The target is a serine protease from Rhodococcus opacus, and the sequence used here may be a single domain of it. The site is a patch of β-strands bordered by loops and a helix, and the binder is an antibody Fv.

Target sequence: MGLAVPINSTTRQIIAALVSAGRVRRAWLGIAGMQVPLPPKLQGRIGSKTGLQVAGVSPGSPAAEAGLRRGDIMVELDGKPIVTTTAVQRLMVEDAIDRQIEITVWRNGALVDVFARPRELAA

Starting Fv: VH: EVQLVQSGAEVKKPGASVKVSCKASGYTITRYGMHWVRQAPGQGLEWIGGILPFHGTTYYRRKFQGRVTMTADTSTSTVYMELSSLRSEDTAVYYCARMPIDEFVLKFYFDYWGQGTLVTVSS VL: DVQVTQSPSSLSASVGDRVTITCRSSQSLLSSDGTNSLSWYLHKPGKAPQLLIYDVSSRASGVPDRFSGSGSGTDFTLTISSLQPEDFATYYCLQQEFFTATFGQGTKVEIK

In silico complex, binder last:
């Protein structure tokens, strides 16, 4: 049982510093990607001009088990739009480890939801 | 200090294959991409393709698709490029080049390069 | 594949001159908006290429201040503000398209 802490700009900076210092565990999905523009018709629905396109998926990773594929454009993660690659990095903190999270991707002209369970990022 | 050391020059006949190695030191190869670029005599630089060793993913320029295979051996920190069905126009200096990955985000530029490997294809 | 054209193909200049090289790409979804994935390289005979500029305008470590990059959309520029004798080389831009990349054909800079 833990106290819930609101995520805001100050809290994100503190968490980033603690992760950088090796004091907070990081979550791992097992993807590599790049920021890409979204099709105009999708931008209004998602509330973002960009998404994260999956370039690679590590075999045996949480992303592989969830059914993420090379070419998927991630547009939402854990209920939040993916505006930048940094937004994904900030969501992959200790409270995501071993928790089922919903990921929405643009795949073959449709929005698809997959469910991943991140593992701890090994040092 | 980052170093990329390639295997020595090769002389091949048309129709043969060549396998060029690129041994990396001074960094962890699973945290970076490795790409191959060539320069034929009197010509400019030509990107061939790349590999993401941690993810096992490869991307090849279309003209090389079906003739090129890139692999990585993480235990020896070595990336390989094999080009098959060699032709005289494949005579070139072949370079390996490292691509940064910021956590999981590809940064598509080449910060360190190998010394080059001359491959000569002649009858 | 995307077409990447550099201009000029070659040039001759004196030490101290300002040199401008342009890189223009054909339009594509990933590169049509002046992507931050354009980079510039220096290449001398018998040596490996060397990164000069990444993300359009960021200087790589150890690259002198006389080198600068700019541009957006499909048009990008490398500028050498005061050409030095060691700047004799062929210069290449590299443009990313999706998970592939294309070099420009190169610009040879000769020092008079």
């Amino acid at each position: 049982m833990g106290l819930a802490v609101p995520i805001n700009s100050t809290t994100r900076q503190i968490i980033a510093a603690l992760v950088s210092a090796g004091r907070v565990r990081r979550a791992w999905l097992g993807i590599a990607g790049m920021q890409v523009p979204l099709p105009p018709k999708l931008q209004g629905r998602i509330g973002s001009k960009t998404g994260l396109q999956v370039a690679g998926v590590s075999p045996g990773s949480p992303a592989a088990e969830a059914g993420l594929r090379r070419g998927d454009i991630m547009v939402e993660l854990d209920g939040k739009p993916i505006v930048t690659t940094t937004a994904v990095q900030r969501l992959m903190v200790e409270d995501a480890i071993d928790r089922q999270i919903e990921i929405t991707v643009w795949r073959n002209g449709a929005l698809v939801d997959v469910f991943a369970r991140p593992r701890e990022l090994a040092a | 200090e980052v170093q990329l050391v390639q295997s020595g020059a090769e002389v091949k006949k048309p129709g043969a294959s060549v396998k060029v190695s690129c041994k990396a030191s001074g960094y962890t190869i699973t945290r970076y991409g490795m790409h191959w670029v060539r320069q034929a005599p009197g010509q400019g630089l030509e990107w061939i393709g790349g590999i993401l060793p941690f993810h096992g993913t490869t991307y090849y320029r279309r003209k090389f698709q079906g003739r090129v295979t890139m692999t990585a051996d993480t235990s020896t920190s070595t990336v390989y490029m094999e080009l098959s069905s060699l032709r005289s126009e494949d005579t070139a200096v072949y370079y390996c080049a490292r691509m940064p990955i910021d956590e999981f985000v590809l940064k598509f530029y080449f910060d360190y390069w190998g010394q080059g490997t001359l491959v000569t294809v002649s009858s | 594949d995307v077409q990447v054209t550099q201009s000029p193909s070659s040039l001759s200049a004196s030490v101290g001159d300002r040199v401008t090289i342009t890189c223009r790409s054909s339009q594509s979804l990933l590169s049509s908006d002046g992507t931050n994935s354009l980079s510039w390289y220096l290449h001398k005979p018998g040596k490996a290429p060397q990164l000069l500029i990444y993300d359009v305008s960021s200087r790589a470590s150890g690259v002198p201040d006389r080198f600068s990059g700019s541009g957006s959309g499909t048009d990008f520029t490398l500028t050498i503000s005061s050409l030095q004798p060691e700047d004799f080389a062929t210069y290449y831009c590299l443009q990313q398209e999706f998970f592939t990349a294309t070099f420009g054909q190169g610009t040879k800079v000769e020092i008079k």

All structures and effects on binding here are computational predictions, not experimental measurements. Residues are numbered sequentially along each chain, not by an antibody scheme. Each variant is compared with the parent, the best design so far.

## Variant 1: heavy-chain Phe54Ile

Heavy-chain Phe54, in CDR-H2, rests against target Trp28. Changing it to isoleucine is disfavored by the calculation. No reliable pose emerges, so contacts cannot explain the result, though a β-branched side chain may suit this loop poorly.

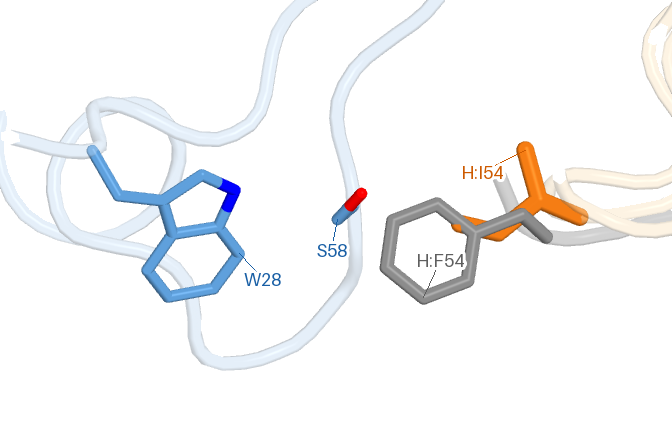
Heavy-chain Phe54Ile beside target Trp28 and Ser58, with the old side chain gray, the new one orange and target residues blue. Here and below, any dashes link polar atoms that lie close in one sampled model; the text goes by what most predictions agree on, which may be fewer bonds.

## Variant 2: heavy-chain Leu106His

In CDR-H3, heavy-chain Leu106 forms a backbone-to-backbone hydrogen bond with target Gly33 and touches Met34 and Ala55. With histidine here, the Fv is less likely to bind, by the model. Its placement is uncertain, but a polar ring plausibly matches this nonpolar patch less well than leucine.

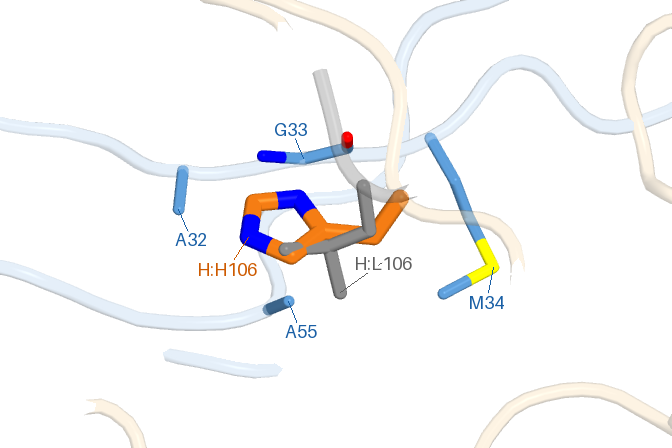
Heavy-chain Leu106His, overlaid on the parent's pose, with target Ala32, Gly33, Met34 and Ala55.

## Variant 3: heavy-chain Thr57His

Histidine replaces heavy-chain Thr57, a CDR-H2 residue lying against target Arg70. The calculation strongly disfavors the mutation. There is no dependable structure to inspect; one possibility is that the ring needs more room than this position offers.

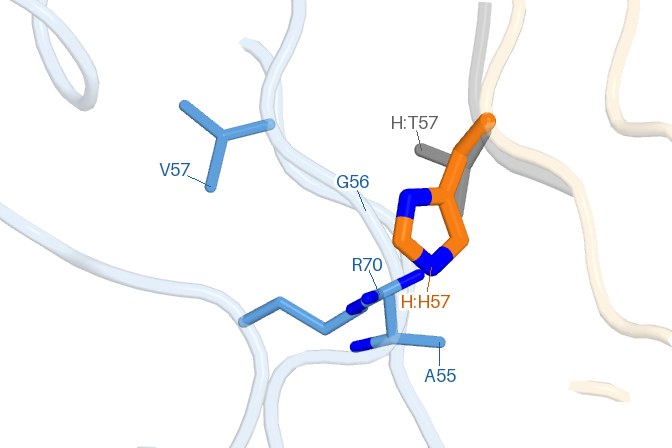
Heavy-chain Thr57His, overlaid on the parent's pose, with target Ala55, Gly56, Val57 and Arg70.

## Variant 4: heavy-chain Tyr59Arg

Heavy-chain Tyr59, also in CDR-H2, hydrogen-bonds to the backbone of target Ala55 and leans on Arg70. By the model, arginine makes binding less likely. The pose is unresolved, so repulsion between the new positive charge and target Arg70 is only an inference.

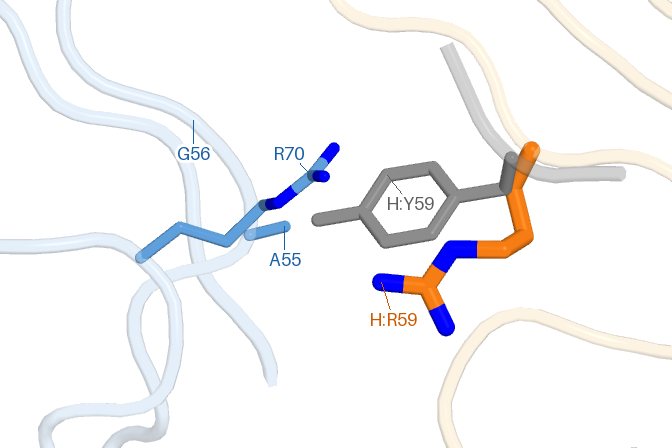
Heavy-chain Tyr59Arg with target Ala55, Gly56 and Arg70.

## Variant 5: heavy-chain Val105Asn

Heavy-chain Val105, in CDR-H3, meets Thr85 on the target helix. Asparagine in its place is heavily disfavored by the calculation, and the starting Fv remains the parent. The variant cannot be placed with confidence, but the longer amide side chain may fit badly beside the helix.

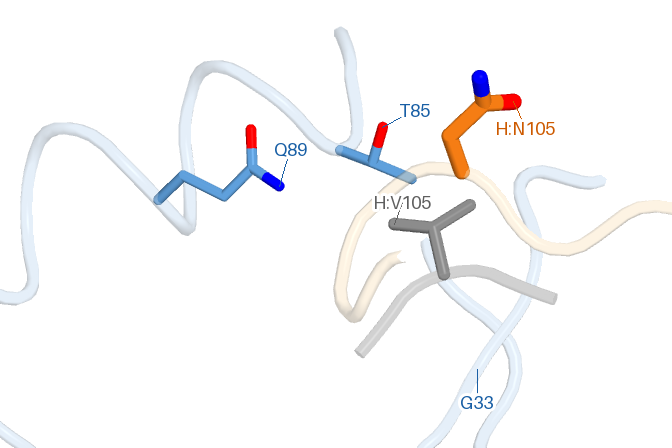
Heavy-chain Val105Asn, overlaid on the parent's pose, with target Gly33, Thr85 and Gln89.

## Variant 6: heavy-chain Phe54Gly

This mutation removes the heavy-chain Phe54 side chain that rests on target Trp28. The calculation favors it, and the variant becomes the parent.

The glycine backbone hydrogen-bonds to target Ser58. Elsewhere, heavy-chain Arg31 bonds to the backbone of target Ala123 and light-chain Phe98 reaches target Val36, while heavy-chain Leu106 leaves target Ala55. Since isoleucine is disfavored here, the benefit probably comes from glycine's small size or backbone freedom, which could let CDR-H2 settle against the target.

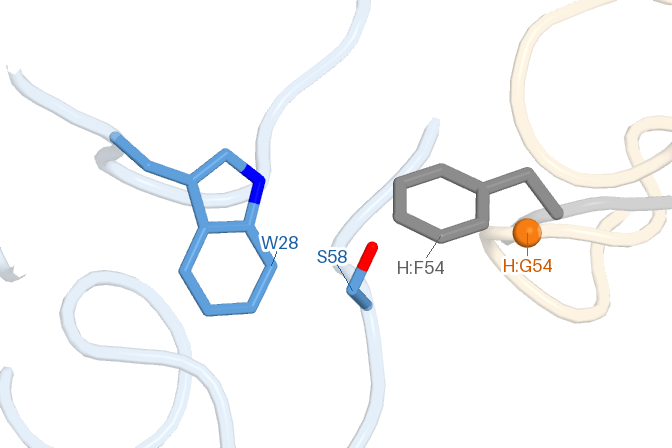
Heavy-chain Phe54Gly with target Trp28 and Ser58.

## Variant 7: heavy-chain Gly56Glu

Heavy-chain Gly56, in CDR-H2, has no consistent contact with the target. The glutamate variant is more likely to bind, by the model, and is carried forward.

The new side chain lies against target Pro59. Light-chain Asp33 gains a hydrogen bond to the backbone of target Thr85, while heavy-chain Arg31 loses target Ala123 and light-chain Phe99 loses target Gln53. No salt bridge appears, so the gain may reflect added packing on the proline ring more than charge.

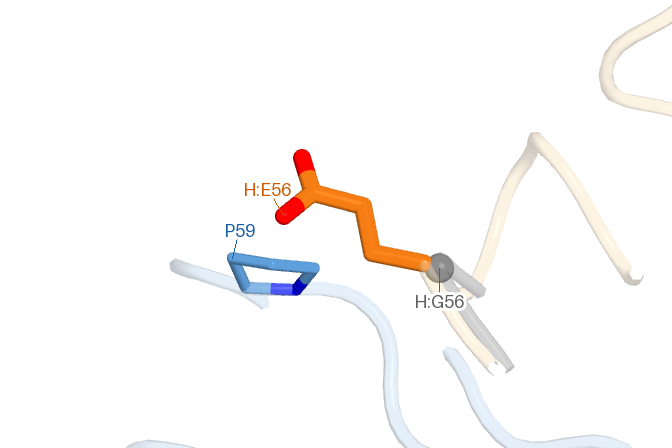
Heavy-chain Gly56Glu with target Pro59.

## Variant 8: light-chain Thr35Met

Methionine replaces light-chain Thr35, a CDR-L1 residue with no lasting target contact. The calculation is essentially indifferent, and the parent stays. Methionine reaches target Gln35 and heavy-chain Arg31 regains target Ala123, but light-chain Asp33 loses its bond to target Thr85. These changes may cancel.

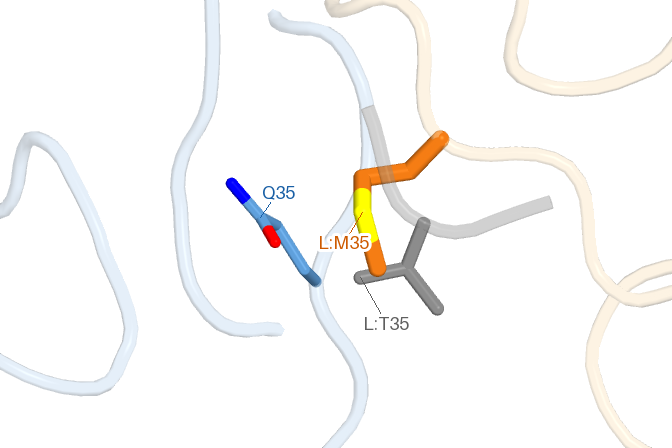
Light-chain Thr35Met near target Gln35, with the parent overlaid on the variant's pose.

## Variant 9: heavy-chain Arg31His

Heavy-chain Arg31, in CDR-H1, hydrogen-bonds to the backbone of target Ala122. Histidine leaves predicted binding about level and is not kept.

It makes no stable contact, and light-chain Asp33 loses its bond to target Thr85. Meanwhile heavy-chain Asp102 forms a salt bridge with target Arg26, and heavy-chain Glu103 touches target Ile31. The bond made by heavy-chain Arg31 seems either dispensable or offset by these CDR-H3 gains.

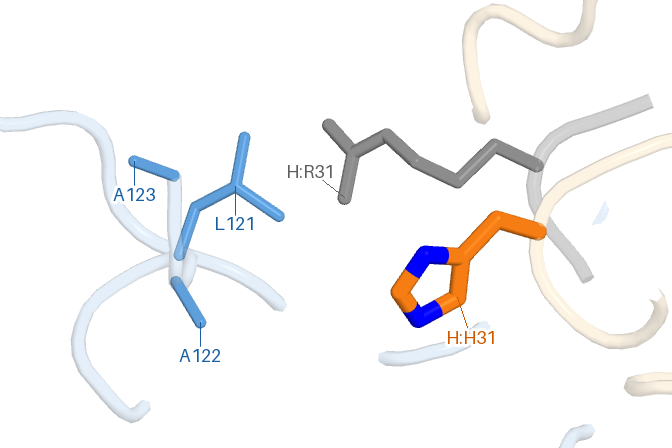
Heavy-chain Arg31His with target Leu121, Ala122 and Ala123.

## Variant 10: heavy-chain His55Tyr

In CDR-H2, heavy-chain His55 hydrogen-bonds to the backbone of target Ile31 and nestles among Ile31, Ala32, Gly56 and Val57. Tyrosine is neither favored nor disfavored by the calculation, so histidine stays.

The larger ring keeps that packing and adds target Gly30 and Ser58, but gives up the hydrogen bond. Heavy-chain Glu103 gains a bond to target Trp28, and light-chain Asp33 loses its bond to target Thr85. Broader packing may make up for the lost polar contacts.

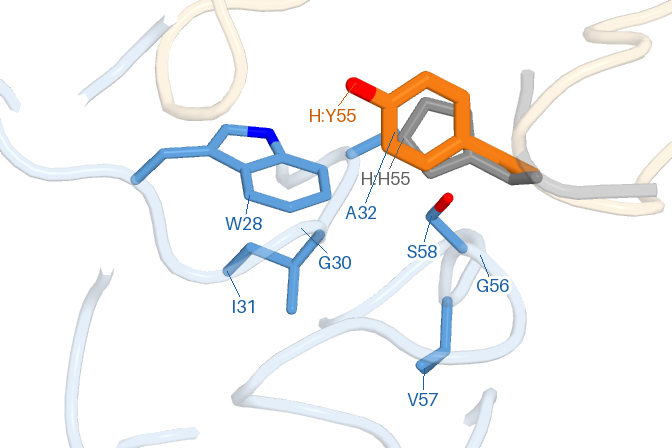
Heavy-chain His55Tyr with target Trp28, Gly30, Ile31, Ala32, Gly56, Val57 and Ser58.

## Variant 11: heavy-chain Leu106Tyr

In the current parent, heavy-chain Leu106 touches target Ala32 and Met34 and pairs its backbone with Gly33. The model rates the tyrosine variant less likely to bind, and it is set aside.

Tyrosine keeps target Gly33 and Met34 but loses Ala32. Heavy-chain Glu103 and light-chain Ser32 gain contacts, while heavy-chain Arg31 and light-chain Asp33 lose hydrogen bonds. Taken with the histidine result, this suggests that flat rings fit this stretch of strand less well than leucine.

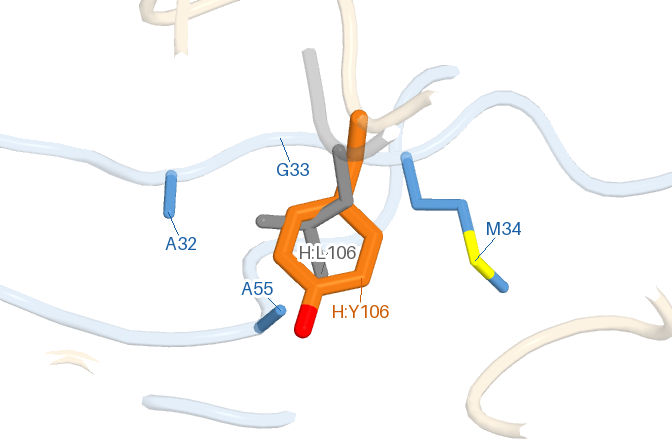
Heavy-chain Leu106Tyr with target Ala32, Gly33, Met34 and Ala55.

## Variant 12: heavy-chain Val105Ser

Serine replaces heavy-chain Val105, which sits against target Thr85. This variant is favored by the calculation and becomes the parent.

Serine still touches target Thr85, heavy-chain Glu103 now meets target Ile31, and light-chain Ser32 hydrogen-bonds to target Gln35. Asparagine is also polar yet strongly disfavored, albeit in an earlier parent, so size is the likelier explanation. A smaller residue may let CDR-H3 seat more closely.

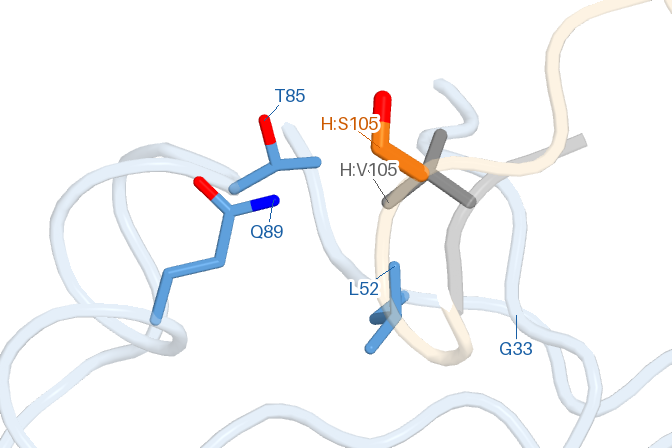
Heavy-chain Val105Ser with target Gly33, Leu52, Thr85 and Gln89.

## Variant 13: light-chain Thr35Asp

Light-chain Thr35, still without a regular partner on the target, becomes aspartate. Binding is about as likely as before, by the model, and the parent is unchanged. Aspartate hydrogen-bonds to target Thr85, but that may only repay the cost of taking water away from a carboxylate.

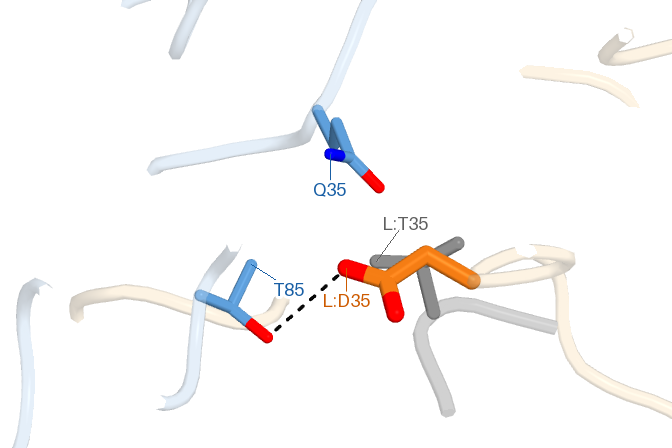
Light-chain Thr35Asp with target Gln35 and Thr85.

## Variant 14: light-chain Ser32Ile

Light-chain Ser32, in CDR-L1, hydrogen-bonds to target Gln35. The calculation shows no clear preference between it and isoleucine, so serine is retained. Isoleucine lies against target Gln35, Val36 and Thr50, apparently trading a hydrogen bond for packing of similar worth.

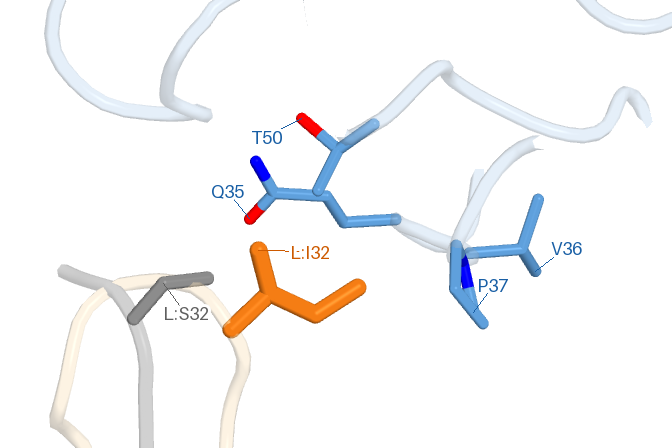
Light-chain Ser32Ile with target Gln35, Val36, Pro37 and Thr50.

## The resulting design

The best design overall is variant 12, which carries heavy-chain Phe54Gly, Gly56Glu and Val105Ser. The calculation strongly favors it over the starting Fv, and its interface is predicted with confidence.

Final Fv: VH: EVQLVQSGAEVKKPGASVKVSCKASGYTITRYGMHWVRQAPGQGLEWIGGILPGHETTYYRRKFQGRVTMTADTSTSTVYMELSSLRSEDTAVYYCARMPIDEFSLKFYFDYWGQGTLVTVSS VL: DVQVTQSPSSLSASVGDRVTITCRSSQSLLSSDGTNSLSWYLHKPGKAPQLLIYDVSSRASGVPDRFSGSGSGTDFTLTISSLQPEDFATYYCLQQEFFTATFGQGTKVEIK

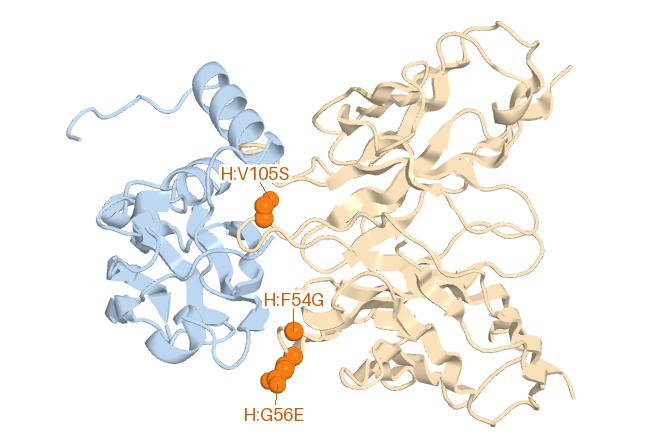
The final complex, with the target pale blue, the Fv pale orange and the side chains that differ from the start as orange spheres.

## What this target wants from a binder

The predictions favor a CDR-H3 that engages the target's backbone around Gly33. Heavy-chain Glu103 and Leu106 both pair their backbones with that residue, and the glutamate also bonds to the backbone of target Leu29, Gly30 and Ile31. Heavy-chain Phe104 fills a largely hydrophobic pocket of target Leu29, Ile31, Leu52, Val88, Gln89 and Met92. Heavy-chain positions 103 and 104 are never varied, so their importance is inferred from structure alone. Beside them, the model prefers a small serine at heavy-chain 105 and an aliphatic leucine at 106.

In CDR-H2, the predictions favor glycine at heavy-chain 54, bonding to target Ser58, and glutamate at heavy-chain 56, against target Pro59. Heavy-chain 55 accepts histidine or tyrosine, and the compact heavy-chain Thr57 bonds to the backbone of target Ala55. Light-chain Phe98 and Phe99 cover the nonpolar surface around target Met34, while the contacts added at light-chain 32 and 35 bring no clear predicted gain.

By the model, the heavy-chain choices to avoid are histidine at 57 and asparagine at 105 above all, followed by isoleucine at 54, arginine at 59, and histidine or tyrosine at 106.